Client: The target is a redoxin domain-containing protein from an unclassified Alteromonas: MFKKLTPLYFALSLILVSSPSWGASLYSIKLDSLTQLDTIALEDYQNKILVLTIFEPECPWCMKQFKALEALYTNCDSKLQPIGIGLGSIKGLKAIVYRTKITFPAGQASTEFIALVGQPQATPFSIIVDESGQLITSFQGYIPLEKLEYAFQDICA

The starting binder is an antibody Fv: VH: EVKLEESGGGLVQPGGSMKLSCVASGFTFGEFPMNWVRQSPEKGLEWVAEIRTKSKGYGTHYAESVKGRFTISRDDSKSSVYLQMNNLRPEDTGIYYCTRTDVIGMAYWGQGTLVTVSA VL: DIVLTQSPASLAVSLGQRATISCRASESLLKDGNQYLNWFQQKPGQPPKLLIYSAKFLNSGVPARFSGSGSGTDFSLNIHPMEEDDIAMYFCQQDKSKPFTFGGGTKLEIK

Folding the sequences together gives this model.
């Protein structure tokens, strides 16, 4: 009876660090839109704080996160820009967008985006970037509106 | 890289005063609430105070044990948060950390500064 | 104030085995679909390091051998496999309501 040996490996949470070149690479990214015929060019949003939320089809917590981000966006829209970044089937991604009634852009993850950011272990996963492309924070899972508003006090002034 | 560096700790007699400082770098300081958390062998980790951002009127919150004696303040132009401690008691002895509030909680901490309140 | 009670106060675990640390809250930490319970690691001479937020999500750079579970009032931190680098104090912390409060800590050692 042979024992299957699994190699010991160290698995880490997604680690994001930023630099001026990382920010420039982020802003060079264009995504196929889920809601329009054109592309979403991240460079168009470089004067706002970006909340890039990676989502998947059939993800109830992604839908809840989108509803919280929509409420935040409605109240603080001049300085903050949520953008949905979809992984998976176009049909499933569009269903999430339709059901949540978000007014912010949502597009399909590109190979360039995944190369820069990495594949998250679970969704929703959010990356928050300042107006100049510097990473503020990243997080996995659902964060409710109250906690988002607490963290982004300057936005709702 | 986010960095927080506390200073101003030392030895002080009961009833005395002391002001702690924390200098921040690697992020846009004015966009984040800041906290002080202290640690002692007897009481463990204790949240002490919070100061909100300019958009929230620099609102403050205090633990009951320090209310009326401690004042948290910030100077966004210097990327600094302060803790003015008055009428110090032996139970205020501990290591004082400044922390940055994030969407995931207190993810960034300084190295701490030791405050010893003893005759 | 929300009281967090950790158990055990001290735990010795053989290398490669599972360490389990419990935290009990005096009231539910569930609010709007979020569990307001975090876990911190602290090594001698260092500040606390955030390991787990919202009961189960790993902070950036935390090894996958750490995991969190639980809901409402009962929470656990698991470390498997136990490694020498995991010798530390561990604290649970709630951020549901002010004052934010911490558990009393659990000292984790190698058996």

How does it sit?

Consultant: Mostly against the target's C-terminal strand, loop and helix. Numbering sequentially along each chain, heavy Val103 rests among target Phe139, Ile143, Ala151 and Phe152, while heavy Glu50 hydrogen-bonds to target Tyr150. Light Lys31 and Asp95 form salt bridges with target Glu146 and Lys147, respectively. All structures and binding effects here are computed, with none measured in an experiment.

Client: Light Tyr36, in CDR-H3's neighboring light chain, lies against target Lys147. Would Y36L be expected to raise or lower binding?

Consultant: Lower it, most likely, so the starting design stays. Leucine only grazes the lysine, and heavy Arg52 loses a hydrogen bond to the target. The smaller side chain probably covers the lysine's hydrocarbon stem less well than a ring does.

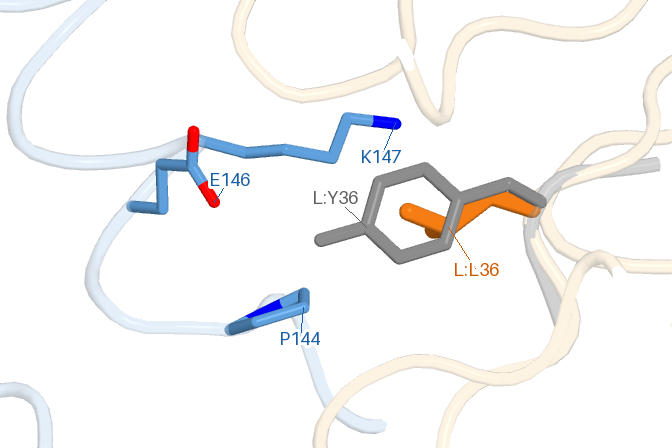
Light Y36L, with the old side chain gray, the new one orange, and target Pro144, Glu146 and Lys147 blue. In every panel, a dashed line is a polar contact in that particular model; the discussion ignores those that don't recur across predictions.

Client: Heavy Arg52, in CDR-H2, touches target Tyr150 and hydrogen-bonds to its backbone. Does R52L enhance binding?

Consultant: Yes, it is predicted to, and this becomes the running best. Leucine gives up the hydrogen bond but contacts both target Tyr150 and Gln153. A compact nonpolar side chain may fit this helix face well, though contacts also shift elsewhere, leaving the cause uncertain.

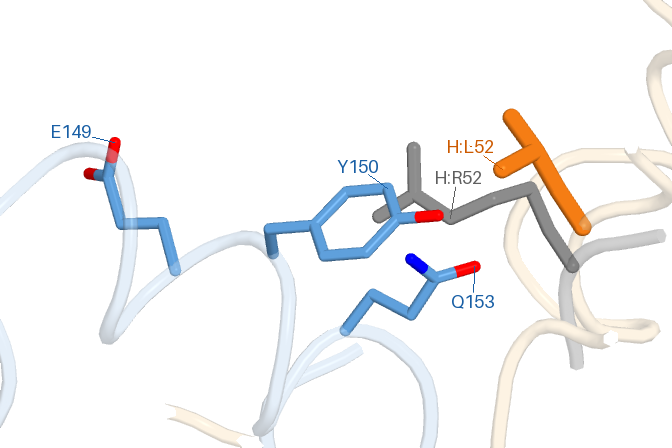
Heavy R52L beside target Glu149, Tyr150 and Gln153.

Client: Light Asn34, in CDR-L1, rests on target Pro144. True or false: N34Y would cost some binding.

Consultant: False; it gains predicted binding and is carried forward. Tyrosine spans target Ile143, Pro144 and Lys147, and nearby light Asp32 gains a salt bridge with target Lys64. The broad ring plausibly covers more of the surface where the target's loop becomes a helix.

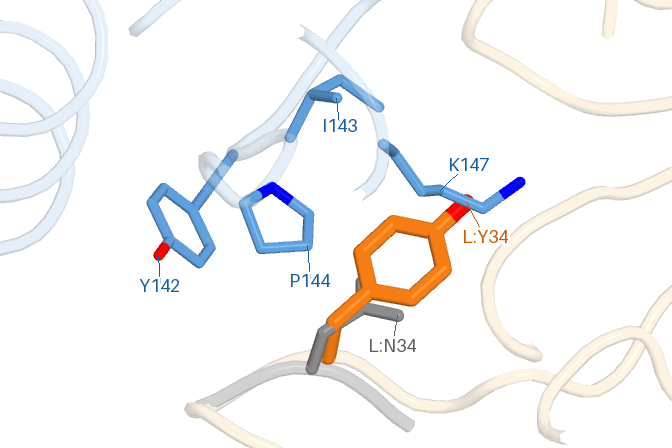
Light N34Y with target Tyr142, Ile143, Pro144 and Lys147.

Client: Heavy Glu31, in CDR-H1, touches target Ile155 and sits near target Glu131. Relative to the running best, would E31R raise or lower binding?

Consultant: Raise it, the predictions say, so it joins the running best. Arginine forms a salt bridge with target Glu131 and leans on target Asp154. Turning repulsion between two acids into attraction is the likely benefit.

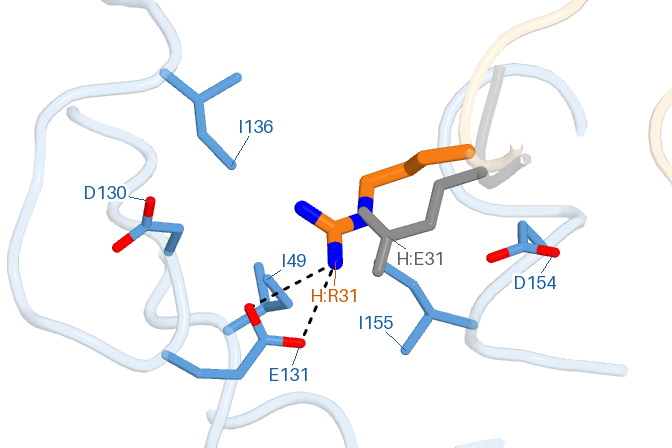
Heavy E31R among target residues including Glu131, Asp154 and Ile155.

Client: Heavy Thr53, in CDR-H2, contacts target Gln153 and Asp154, hydrogen-bonding to the glutamine through both backbone and side chain. Does T53N enhance binding?

Consultant: No, it reduces modelled binding, so threonine stays. Asparagine still touches target Gln153 and keeps the backbone bond, but loses the side-chain bond and the contact with target Asp154. Neighboring heavy Leu52 and Ser55 also lose packing, suggesting that threonine helps seat this loop.

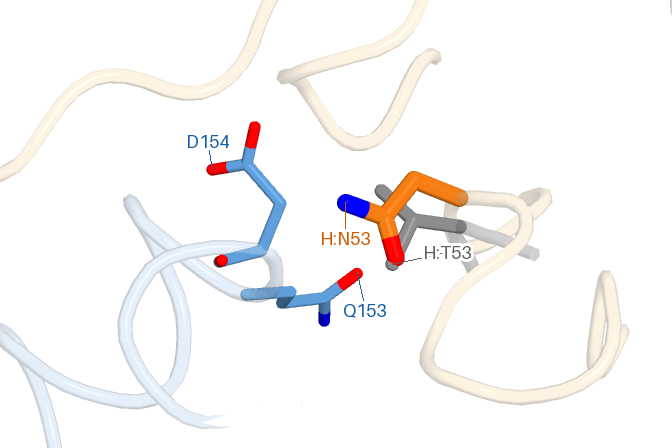
Heavy T53N next to target Gln153 and Asp154.

Client: Heavy Thr101, in CDR-H3, sits against target Tyr150. True or false: T101I would cost some binding.

Consultant: False; binding is predicted to hold about level, and the running best stands. Isoleucine meets the same tyrosine and adds no contact. Both side chains branch near the backbone, so shape may matter more here than the hydroxyl.

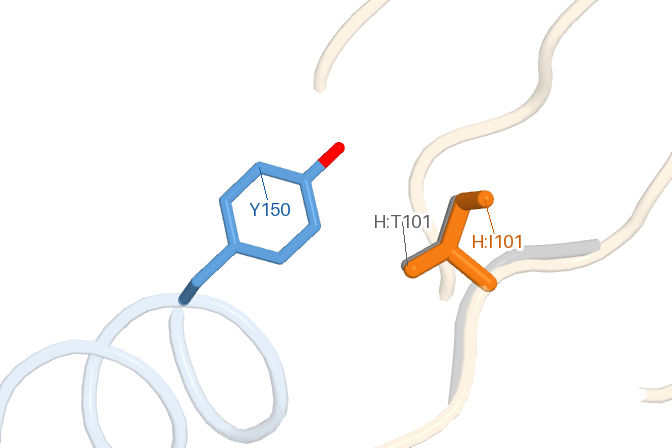
Heavy T101I with target Tyr150.

Client: Heavy Leu52 now contacts target Tyr150 and Gln153. Would the reversal, L52R, raise or lower binding?

Consultant: Neither; expected binding is about unchanged, and leucine stays. Arginine touches target Gln153 without regaining its original hold on target Tyr150. Leucine's earlier advantage may depend on the surrounding design, which has since changed, but the contacts do not settle this.

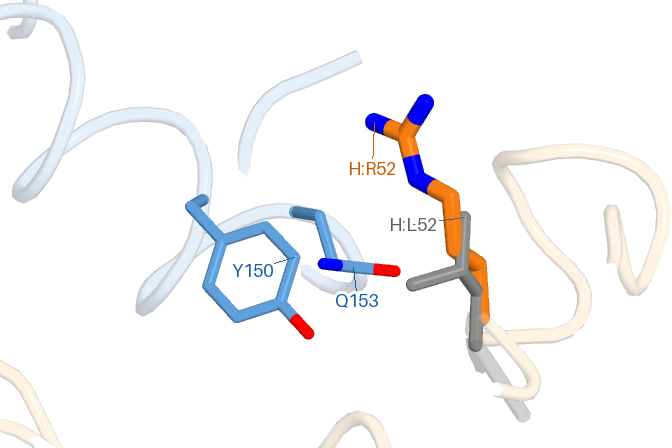
Heavy L52R beside target Tyr150 and Gln153.

Client: Heavy Val103, in CDR-H3, nestles against target Phe139, Ile143 and Ala151. Does V103R enhance binding?

Consultant: No, predicted binding falls sharply, so valine stays. Arginine still meets target Phe139 and Ala151, and trades target Ile143 for Ile128, but finds no salt bridge. Pushing a long, charged side chain into this hydrophobic patch probably costs it its surrounding water with little in return.

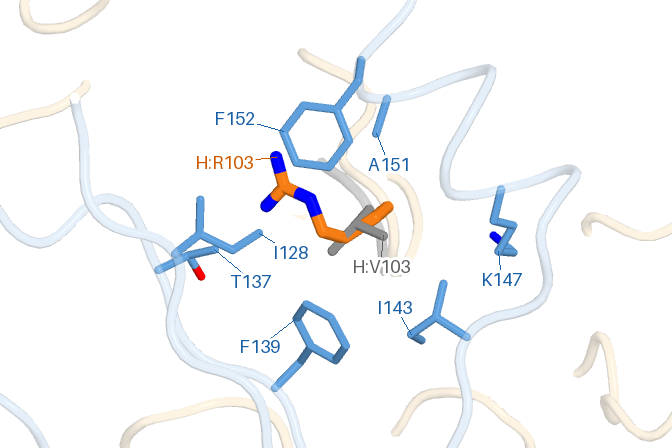
Heavy V103R among target residues including Ile128, Phe139, Ile143 and Ala151.

Client: Heavy Ser55, in CDR-H2, hydrogen-bonds to the backbone of target Gln153 and touches target Asp154. True or false: S55H would cost some binding.

Consultant: False; computed binding is about the same, and serine remains. Histidine preserves both interactions and adds a hydrogen bond to the backbone of target Cys156. Near the end of the target chain, that bond may do little more than replace one with water.

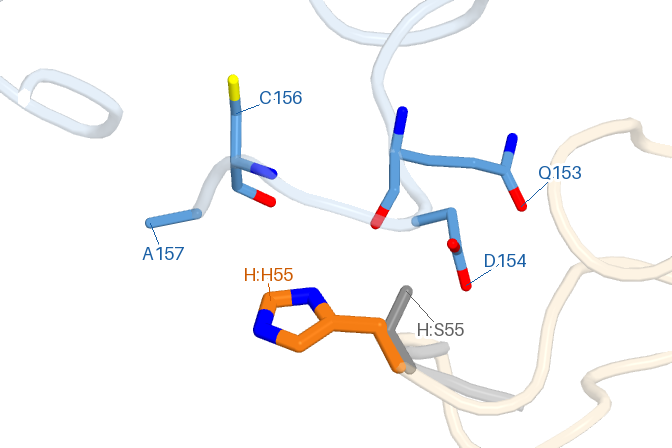
Heavy S55H with target Gln153, Asp154, Cys156 and Ala157.

Client: Heavy Gly30, in CDR-H1, only brushes target Asp154. Would G30I raise or lower binding?

Consultant: Neither, by prediction, so glycine stays. Isoleucine also makes only glancing contact, so its bulk apparently finds nothing to fill. The light-chain framework gains backbone hydrogen bonds to target Ala11 and Ser13, without evident benefit.

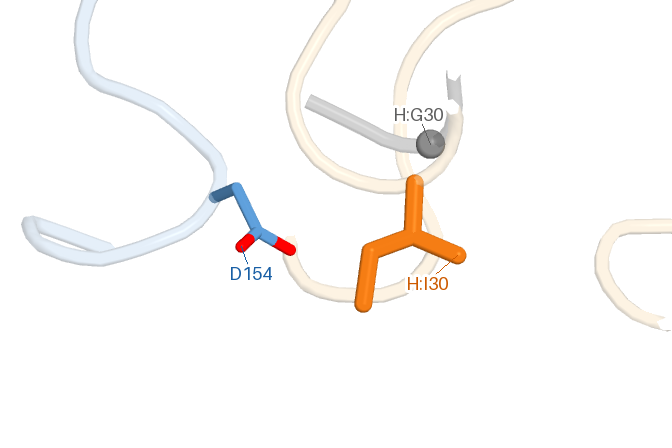
Heavy G30I near target Asp154.

Client: Heavy Tyr108, in CDR-H3, scarcely reaches target Ile136. Does Y108F enhance binding?

Consultant: No, modelled binding is essentially unaltered, and the substitution is not kept. Phenylalanine has no consistent target contact. The missing hydroxyl presumably contributes little at this edge of the interface.

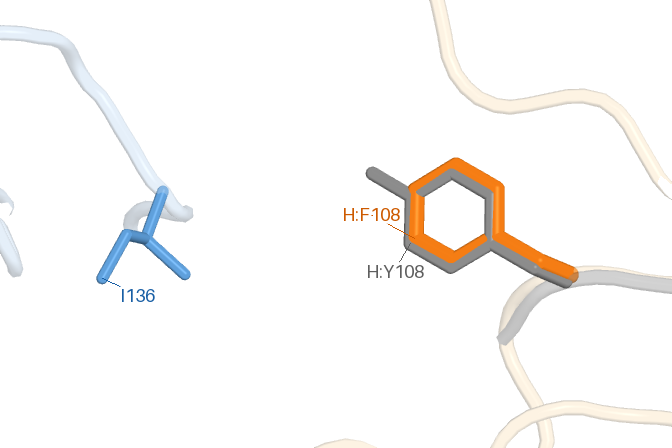
Heavy Y108F with target Ile136.

Client: Light Tyr36, in CDR-L1, still lies against target Lys147. True or false: Y36W would cost some binding.

Consultant: False; binding is expected to be retained without a clear gain, so tyrosine stays. Tryptophan contacts target Pro144 and Glu146 as well as Lys147. Alongside leucine's loss in the starting design, this suggests that an aromatic face is useful here but a larger one adds little.

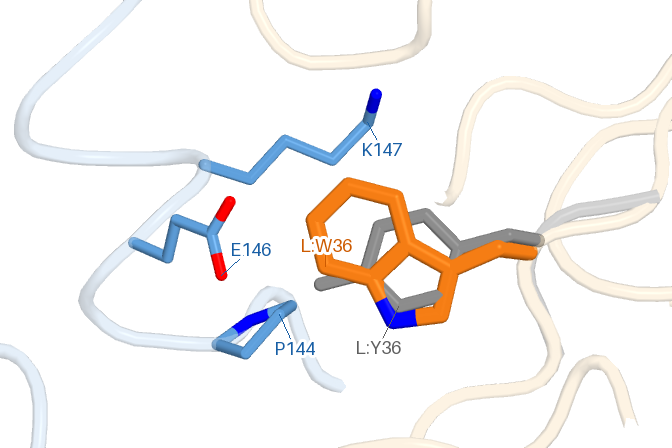
Light Y36W beside target Pro144, Glu146 and Lys147.

Client: Heavy Ile104, in CDR-H3, leans on target Phe139. Would I104Y raise or lower binding?

Consultant: Neither; predicted binding hardly moves, and isoleucine remains. Tyrosine keeps that contact, and both it and heavy Asp102 gain hydrogen bonds to target Thr137. Covering the phenylalanine may be what counts, and either side chain manages it.

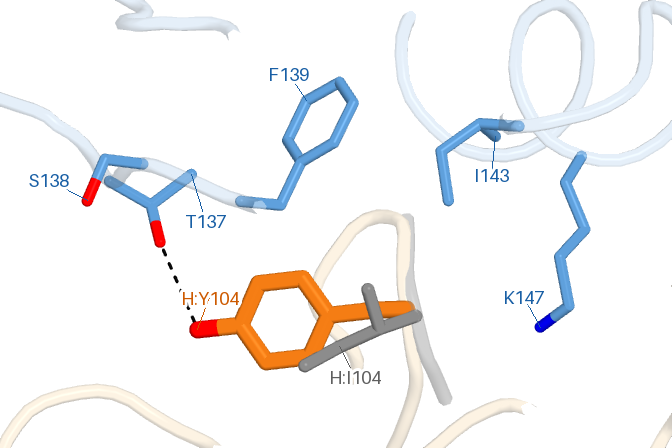
Heavy I104Y with target residues including Thr137, Phe139 and Ile143.

Client: Light Lys31, in CDR-L1, forms a salt bridge with target Glu146. Does K31S enhance binding?

Consultant: No, computed binding is about unchanged, and lysine stays. Serine loses the bridge and makes no lasting target contact. This charge pair may be worth little because water competes for both partners.

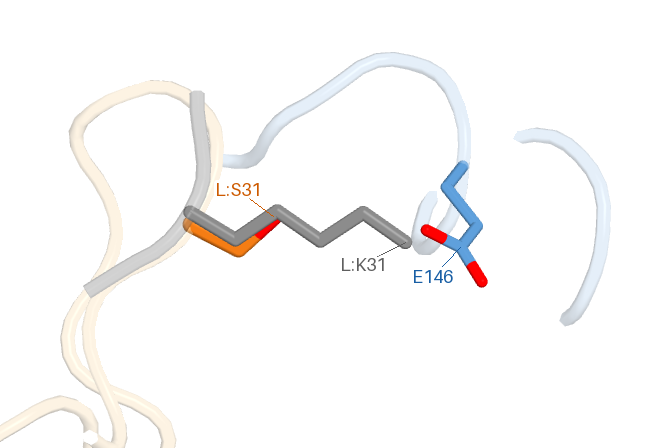
Light K31S with target Glu146.

Client: Light Phe57, in CDR-L2, covers target Gln140 and Gly141. True or false: F57P would cost some binding.

Consultant: False; predicted binding is roughly retained, though phenylalanine stays. Proline only skims target Gln140. Light Asp32 also loses its contacts with target Lys64, Tyr142 and Pro144, and sits near the like charge of target Glu146. The contacts do not explain why these losses are tolerated.

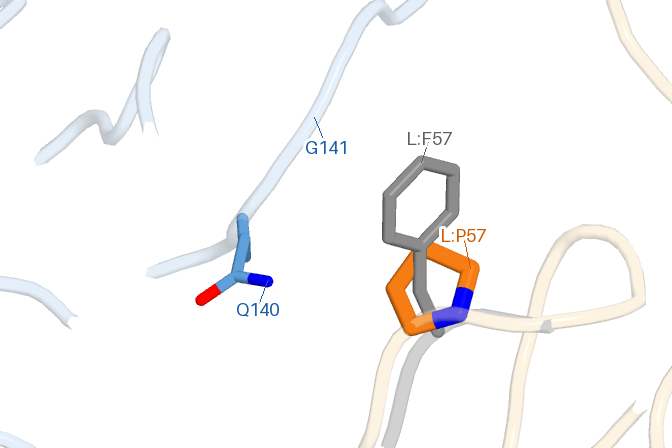
Light F57P beside target Gln140 and Gly141.

Client: Which design comes out best overall?

Consultant: The one carrying heavy R52L + light N34Y + heavy E31R, predicted to bind far better than the start, with a confidently modelled interface: VH: EVKLEESGGGLVQPGGSMKLSCVASGFTFGRFPMNWVRQSPEKGLEWVAEILTKSKGYGTHYAESVKGRFTISRDDSKSSVYLQMNNLRPEDTGIYYCTRTDVIGMAYWGQGTLVTVSA VL: DIVLTQSPASLAVSLGQRATISCRASESLLKDGYQYLNWFQQKPGQPPKLLIYSAKFLNSGVPARFSGSGSGTDFSLNIHPMEEDDIAMYFCQQDKSKPFTFGGGTKLEIK

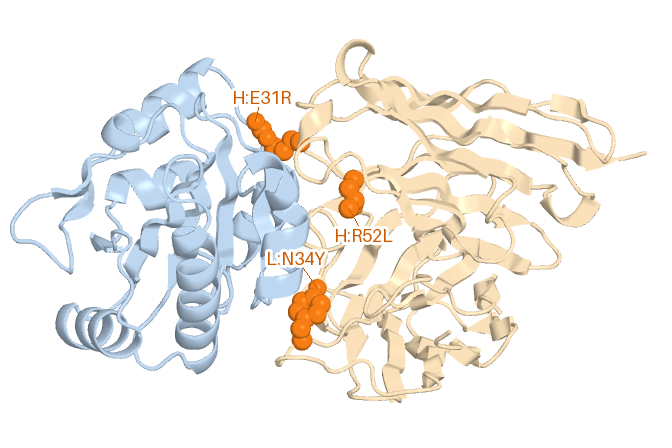
The final complex, with the target pale blue, the binder pale orange and side chains that differ from the start as orange spheres.

Client: What does this target want from a binder?

Consultant: The predictions favor a compact hydrophobic residue at heavy 103, against target Phe139, Ile143 and Ala151. Around it, they favor aromatic rings at light 34 and 36, over target Pro144 and Lys147, and a positive charge at heavy 31, facing target Glu131. Along the helix, heavy Thr53 suits target Gln153, while the preference for leucine at heavy 52 is less certain.

They argue most strongly against arginine at heavy 103, and also against glutamate at heavy 31, asparagine at heavy 53 and leucine at light 36. Extra hydrogen bonds from heavy 55 or 104, or extra bulk at heavy 30, bring no clear predicted gain.